A methionine on a strand of the RNase NYN domain of human KHNYN marks this binding site, with hydrophobic neighbours on one side and a long loop rich in prolines and charges on the other. Every structure and binding effect described here is computed, with nothing measured.

The target: LRHIVIDGSNVAMVHGLQHYFSSRGIAIAVQYFWDRGHRDITVFVPQWRFSKDAKVRESHFLQKLYSLSLLSLTPSRVMDGKRISSYDDRFMVKLAEETDGIIVSNDQFRDLAEESEKWMAIIRERLLPFTFVGNLFMVPDDPLGRNGPTLDE

The starting minibinder, 88 residues long: FDYLKEAEKLLKKVIKEYKKAVREVNNSEPAKRNLRRLKIAIKYLKRLVKRIADSNDEDEKREIFKRLYTIVQFLLYLVDYLMDRYPN

Predicted structure:
């Protein structure tokens, strides 16, 4: 089974209808892959989402995922009194490269694809788009195209 | 722009393609699982269309329509995927 790399912010915001960061959405996505037998699941979330000032709904889901060692927290920096998230995309693509994994995100990672032909191939072939229909997480089973292996392979 | 009319057209298209998939997709467990999930998603889309029909707020109609549109494009992609990957 393939390693599953989840873009936590993207998943949380899609479930939150682009209005809030939904920890429940992340939990639903993790549960989907877990029920299919995946155990190598890493969710990338910016570290500042664990701060008291973060606007995270149902944060107990995020805390539980952290306690299960499923989260990888990404650094942020402060510029002009505002946090600037800067590194999630790179960490996700690097992990997918190292593990031959699949990235769950609706982000196209264009800057990284332009930087490296290896990363372009990963983004073209191993990016798994998704949607939520209410609490139903939906993905195609074929992240490598119609002629490639499925998630189960 | 008539959000209701366009939403109804999109829903009709998804239902048509879903029914085609029900006829053409094999009986494997992955195929059956995905068809069940598509049926649930279509029920949700019907509720979104009803919310557009019941709304008197153009901003609300637009936001619901945008959500419906995104879901429909994904469901049409998924239906096509199932017919290709799990043929009868």
């Amino acid at each position: 089974l393939r390693h599953i790399v989840i873009d936590g912010s993207n998943v949380a915001m899609v479930h939150g209808l682009q209005h809030y960061f939904s920890s429940r959405g992340i939990a639903i996505a993790v549960q989907y892959f877990w029920d299919r037998g995946h155990r190598d699941i890493t969710v990338f979330v910016p570290q500042w989402r664990f701060s008291k000032d973060a606007k995270v709904r149902e944060s107990h889901f995020l805390q539980k995922l952290y306690s299960l060692s499923l989260l990888s927290l990404t650094p942020s920096r402060v510029m002009d009194g505002k946090r600037i998230s800067s590194y999630d995309d790179r960490f996700m693509v690097k992990l997918a490269e190292e593990t031959d994994g699949i990235i769950v995100s609706n982000d196209q990672f264009r800057d990284l694809a332009e930087e490296s032909e290896k990363w372009m191939a990963i983004i073209r072939e191993r990016l798994l788009p998704f949607t939520f229909v209410g609490n139903l997480f939906m993905v195609p089973d074929d992240p490598l195209g119609r002629n490639g292996p499925t998630l189960d392979e | 722009f008539d959000y209701l009319k366009e939403a109804e057209k999109l829903l009709k298209k998804v239902i048509k393609e879903y029914k085609k998939a029900v006829r053409e997709v094999n009986n494997s467990e992955p195929a059956k699982r995905n068809l069940r999930r598509l049926k649930i998603a279509i029920k949700y889309l019907k509720r979104l269309v009803k919310r557009i029909a019941d709304s008197n707020d153009e901003d609300e109609k637009r936001e619901i329509f945008k959500r419906l549109y995104t879901i429909v494009q994904f469901l049409l992609y998924l239906v096509d995927y199932l017919m290709d990957r799990y043929p009868n």

The binder's second and third helices cover that methionine, target M138, and nearby V133 and L136. Helix 3 also follows the target loop carrying D141, D142 and R146. Below, residues belong to the binder unless assigned to the target.

Q: Is predicted binding increased, decreased or unchanged by F74M/Y81H?

A: Essentially unchanged, so we keep the starting design. On helix 3, the slimmer methionine holds most of the phenylalanine's patch but gives up target P129 and M138. H81 lies against target D141 and D142, as the tyrosine did.

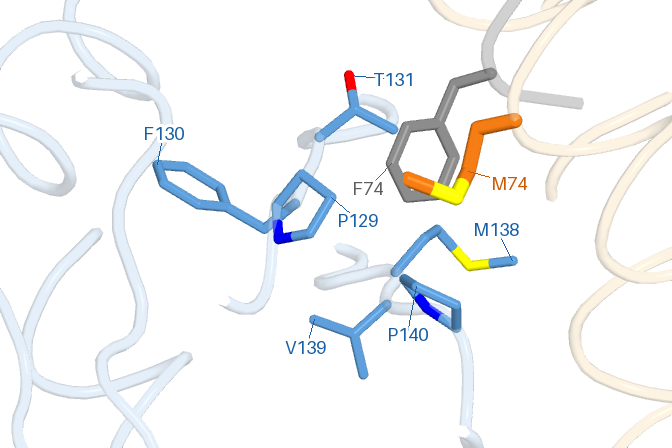
F74M, with the old side chain gray, the new one orange, and target residues including P129, F130 and M138 blue. Each close-up shows one of several predicted models, with close polar atoms joined by dashes; a bond that most other predictions lack is treated as absent in the text.

Q: Does the R33Y/Y69N mutant hold the target more tightly?

A: Seemingly not; its modelled grip stays similar, and neither change is kept. On helix 2, Y33 replaces a positive charge near target R36 with a ring against target Y32. Position 69, on helix 3, makes no lasting contact either way. Elsewhere, D80 loses its salt bridge to target R146.

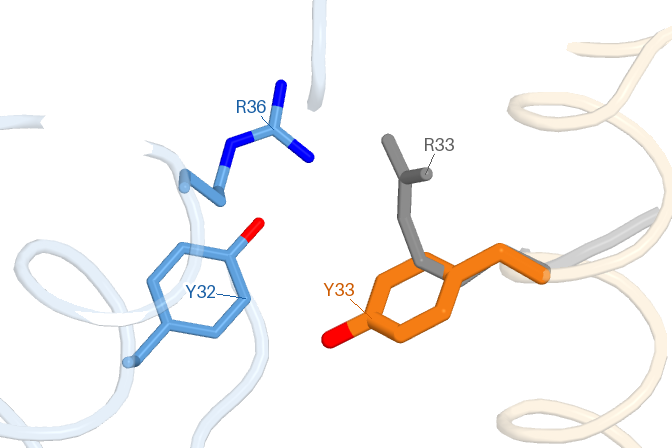
R33Y beside target Y32 and R36.

Q: What does I71V/D84Q do to affinity?

A: Nothing meaningful; predicted affinity holds steady, and the starting design stays. Both helix 3 positions lose contact: the shorter valine only grazes target V133, and neutral glutamine gives up the salt bridge to target R146. The binder shifts, bringing P30 and R33 against the target loop, which may compensate.

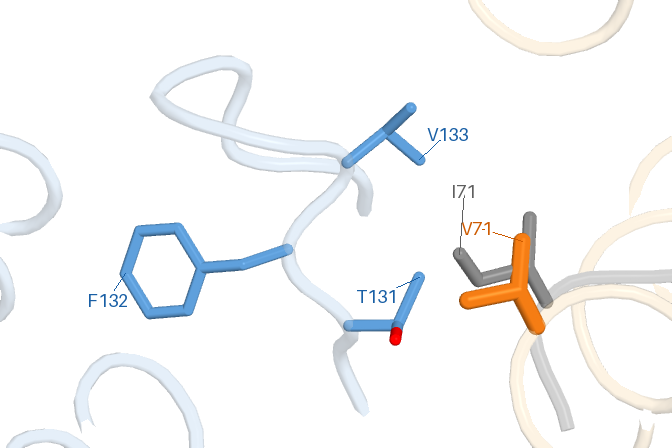
I71V with target T131, F132 and V133.

Q: How would you classify the effect of K32R/R33F on binding?

A: Increased, by prediction, making this the best design so far. On helix 2, position 32 stays out of contact, while F33 meets target Y32 and removes the charge near target R36. Y81 and Y86 gain hydrogen bonds to target D141. Trading repulsion for ring contact plausibly helps, yet the Y33 mutant did that without benefit, so the explanation is incomplete.

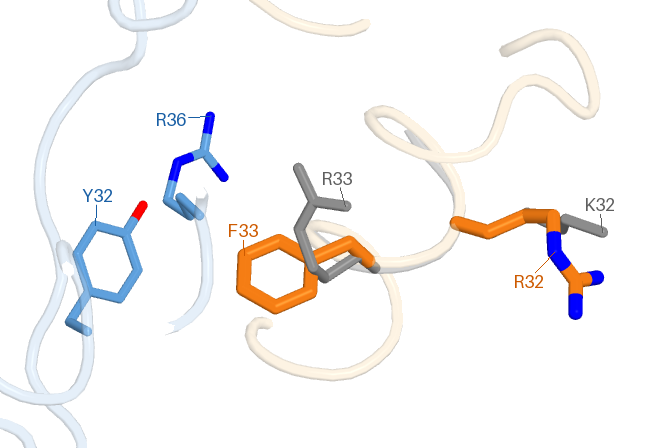
R33F and K32R with target Y32 and R36.

Q: Does I40E/D80E tighten the binder's hold?

A: Seemingly not; the computed grip is similar, and we keep neither change. On helix 2, charged E40 only brushes target L136, where isoleucine made a hydrophobic contact. On helix 3, E80 loses the salt bridge to target R146. New contacts from P30 and N34 to target D142 may offset this.

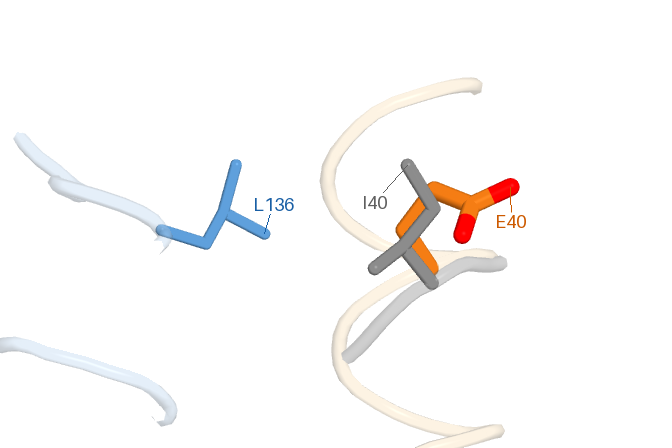
I40E beside target L136.

Q: What happens to affinity with F33Y/I40R?

A: Predicted affinity probably falls, so the mutant is set aside. Both helix 2 positions keep their partners, target Y32 and L136, but Y81 and Y86 lose their hydrogen bonds to target D141 while N34 gains one. Neither change can be singled out.

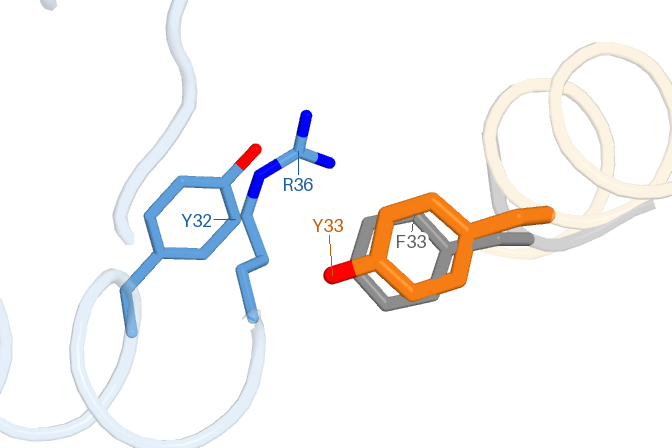
F33Y near target Y32 and R36.

Q: Does N34H/Y81R leave binding increased, decreased or unchanged?

A: Greatly increased in the prediction, and this becomes the best design so far. H34 on helix 2 reaches target D141, where asparagine had no regular partner. R81 on helix 3 trades tyrosine's backbone hydrogen bond with target D141 for a salt bridge to target D142, despite the like charge of target R146 nearby. A41 and L78 also meet target M138. Both new side chains plausibly suit the acidic pair, but their contributions cannot be separated.

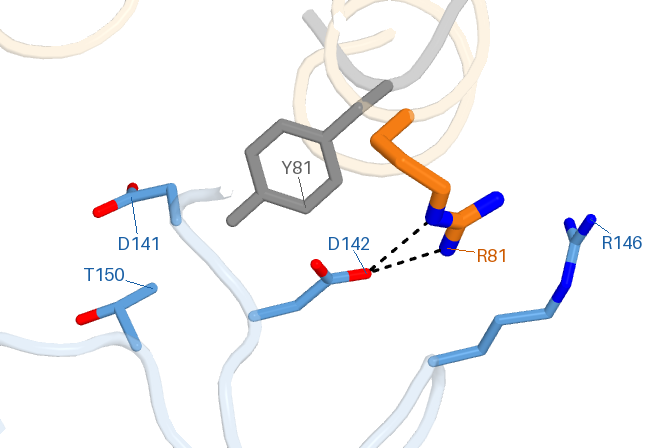
Y81R among target D141, D142, R146 and T150.

Q: Does the D80S/R81N mutant grip more firmly?

A: Seemingly not; its predicted hold is similar, and it is not kept. Helix 3 loses the salt bridges from D80 to target R146 and from R81 to target D142. However, N81 hydrogen-bonds to target D141 and D142, suggesting that a neutral donor can substitute for the charge.

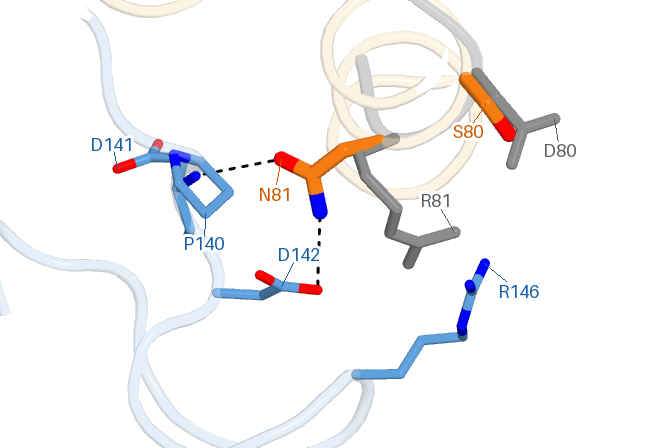
R81N and D80S with target D141, D142 and R146.

Q: What does D84E/Y86H do to affinity?

A: Lowers it, in the model, so both changes are dropped. E84 on helix 3 still pairs with target R146, and H86 in the following loop still hydrogen-bonds to target D141. These preserved contacts leave the decline unexplained.

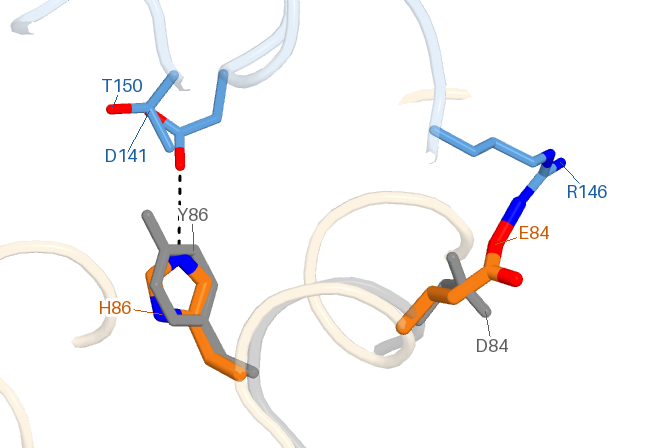
D84E and Y86H with target D141, R146 and T150.

Q: Where would you place binding after D80F/R85F: up, down or level?

A: Down, by prediction, and the mutant is discarded. On helix 3, F80 forfeits the salt bridge to target R146. F85 rests against target D141, D142 and T150 but cannot make arginine's hydrogen bond to the backbone of target G148. R81 loses its salt bridge too. Nonpolar rings seem poorly matched to this polar stretch.

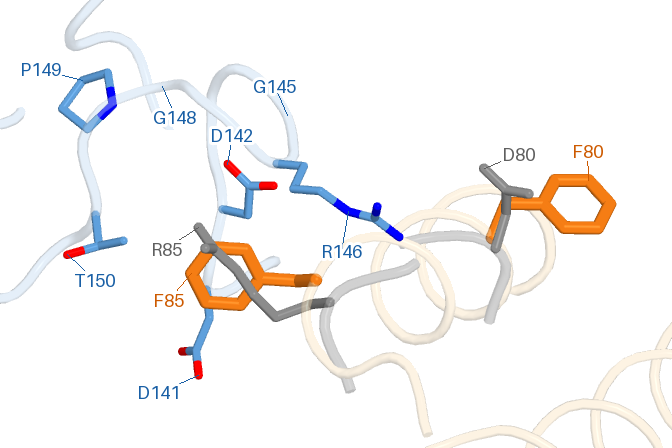
R85F and D80F with target D141, D142, R146 and G148.

Q: Does H34R/F74W hold on more tightly?

A: Seemingly not; the modelled grip is much the same, so nothing is carried forward. R34 on helix 2 adds salt bridges to target D141 and D152 but approaches target R36, so attraction and repulsion may cancel. On helix 3, the larger W74 touches target P129, F130 and T131, just as phenylalanine did.

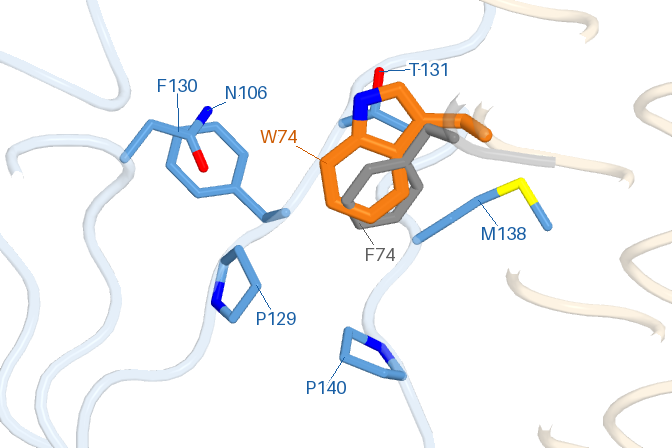
F74W beside target P129, F130 and T131.

Q: How does affinity respond to L38K/Y44S?

A: It is predicted to slip slightly, and we pass over these helix 2 changes. K38 still touches target M138, presumably through its hydrocarbon stem. Little S44 scarcely reaches target V133, whereas tyrosine covered both it and target G134, which may explain the dip.

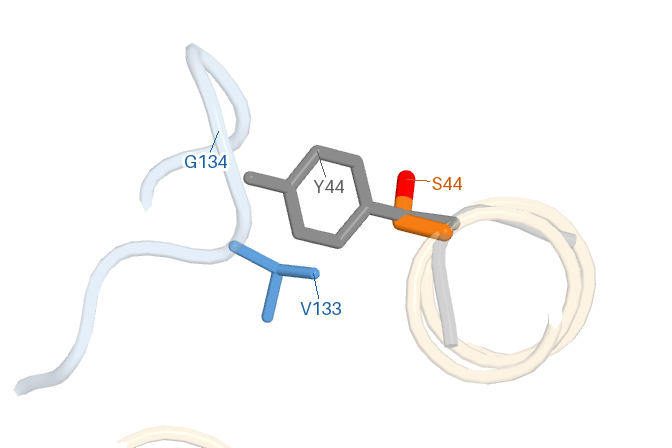
Y44S with target V133 and G134.

Q: Is binding increased, decreased or unchanged with R67E/Y77W?

A: Increased, as computed, giving a new best design so far. On helix 3, position 67 stays against target L17 despite its reversed charge, and W77 spans target P129 as well as P140. R85 also gains a salt bridge to target E153. Prolines sit well against broad aromatic faces, so tryptophan may help, though its effect is not isolated.

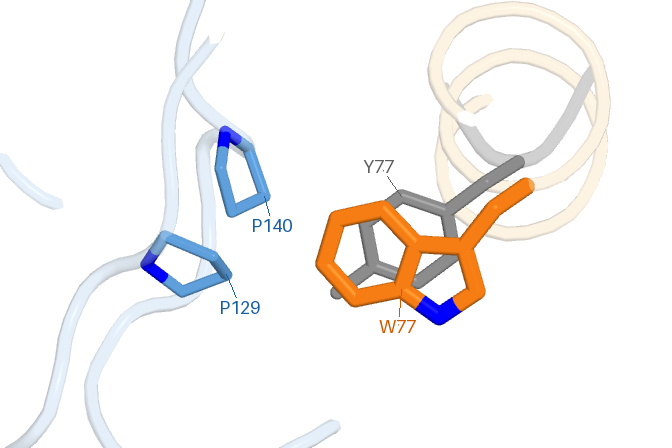
Y77W with target P129 and P140.

Q: Does the R37G/E67W mutant cling more tightly?

A: Seemingly not; its predicted grip loosens sharply, and it is rejected. R37 on helix 2 lies across target Y32 and L136 and hydrogen-bonds to the backbone of target F137. Glycine loses nearly all of that and tends to destabilize helices. This is the likelier cause, since W67 on helix 3 keeps target L17 and adds target V14.

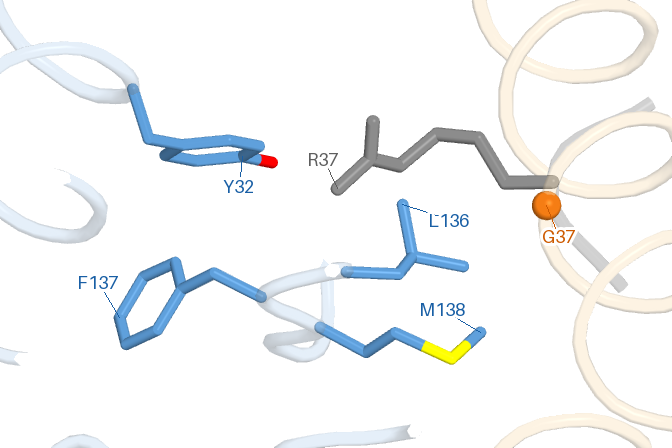
R37G near target Y32, L136, F137 and M138.

Q: What does R85L/Y86L do to affinity?

A: Lowers it greatly, by prediction, so neither change stays. At the end of helix 3, R85 bonds to the backbone of target R146 and G148 and pairs with target E153, while Y86 hydrogen-bonds to target D141. Leucine side chains can do none of this, which probably explains the loss, even though L85 touches target D142 and G145.

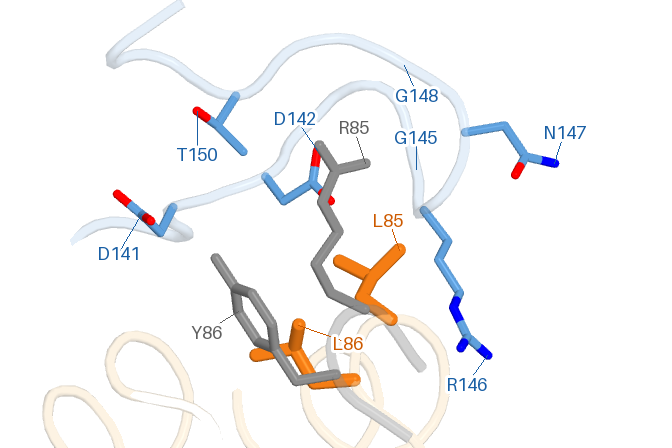
R85L and Y86L with target D141, D142, R146 and G148.

Q: How would you classify binding with H34E/R81N?

A: Greatly decreased in the model, and the mutant is dropped. On helix 2, E34 replaces a hydrogen bond to target D141 with a like charge. On helix 3, N81 loses the salt bridge to target D142 but still bonds to its backbone. Since R81N is tolerated alongside D80S, repulsion at position 34 is the stronger suspect.

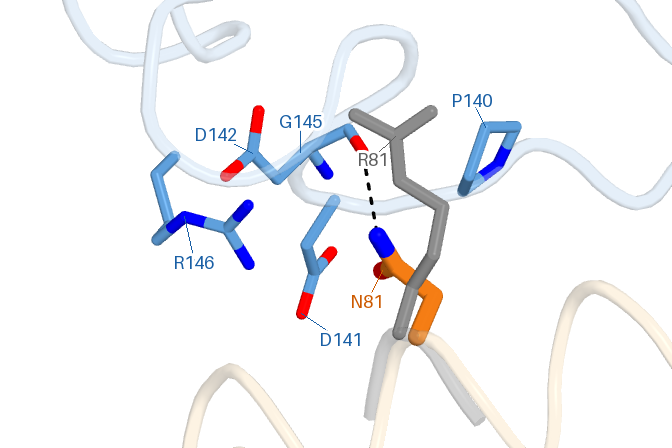
R81N beside target P140, D141 and D142.

Q: Does Y44L/L78I give a tighter hold?

A: Seemingly not; the computed grip is far looser, so we keep neither change. L44 on helix 2 retains target V133 but exchanges target G134 for L136, which R37 no longer touches. I78 on helix 3 extends from target M138 to V139 and P140. Losing the ring or introducing a beta-branched side chain may disturb the fit, but the contacts do not settle it.

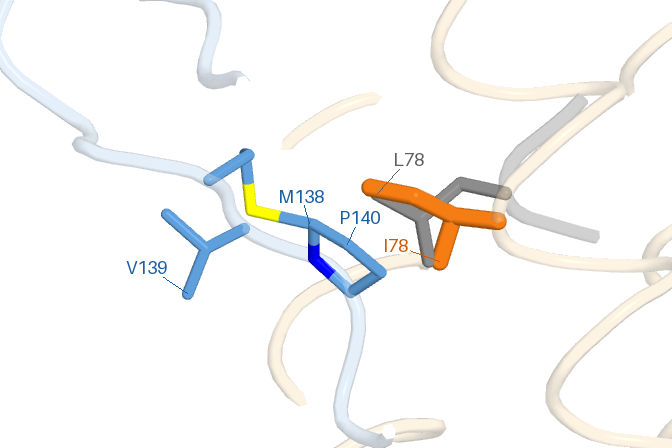
L78I with target M138, V139 and P140.

Q: What becomes of affinity with R37V/Y44N?

A: Predicted affinity falls steeply, and the mutant is set aside. No reliable bound arrangement emerges, so we cannot read new contacts. Shortening both helix 2 side chains plausibly removes arginine's bond to the backbone of target F137 and tyrosine's cover over target V133 and G134.

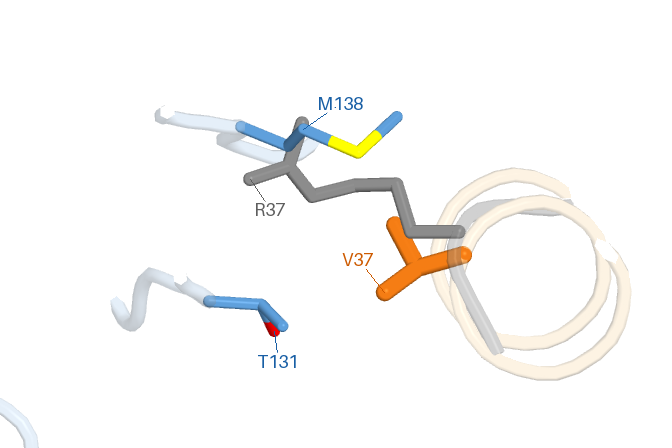
R37V with target T131 and M138, the old binder laid onto the new pose.

The best design overall carries K32R/R33F, N34H/Y81R and R67E/Y77W. It is predicted to bind far better than the start, with a confidently modelled interface.

Its sequence: FDYLKEAEKLLKKVIKEYKKAVREVNNSEPARFHLRRLKIAIKYLKRLVKRIADSNDEDEKREIFKELYTIVQFLLWLVDRLMDRYPN

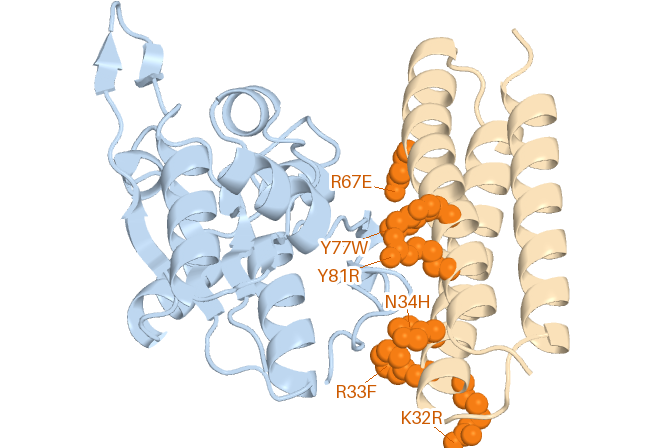
The final complex, with the target pale blue, the binder pale orange and side chains that differ from the start as orange spheres.

So what does this target want? Because changes come in pairs, preferences at single positions are inferences. The predictions favor hydrophobic cover for the target's strands: A41, Y44 and I71 over target V133, and L38, L75 and L78 over target M138. Aromatic rings border this core, with F33 at target Y32, F74 at target P129 to T131, and W77 across target P129 and P140. Long R37 supplies both surface contact and a bond to the target backbone.

Along the target's charged loop, the predictions favor hydrogen-bond donors: histidine or arginine at 34, arginine or possibly asparagine at 81, arginine at 85 and tyrosine at 86. They argue against an acid facing target D141, nonpolar replacements at 85 and 86, and smaller side chains in place of R37 or Y44.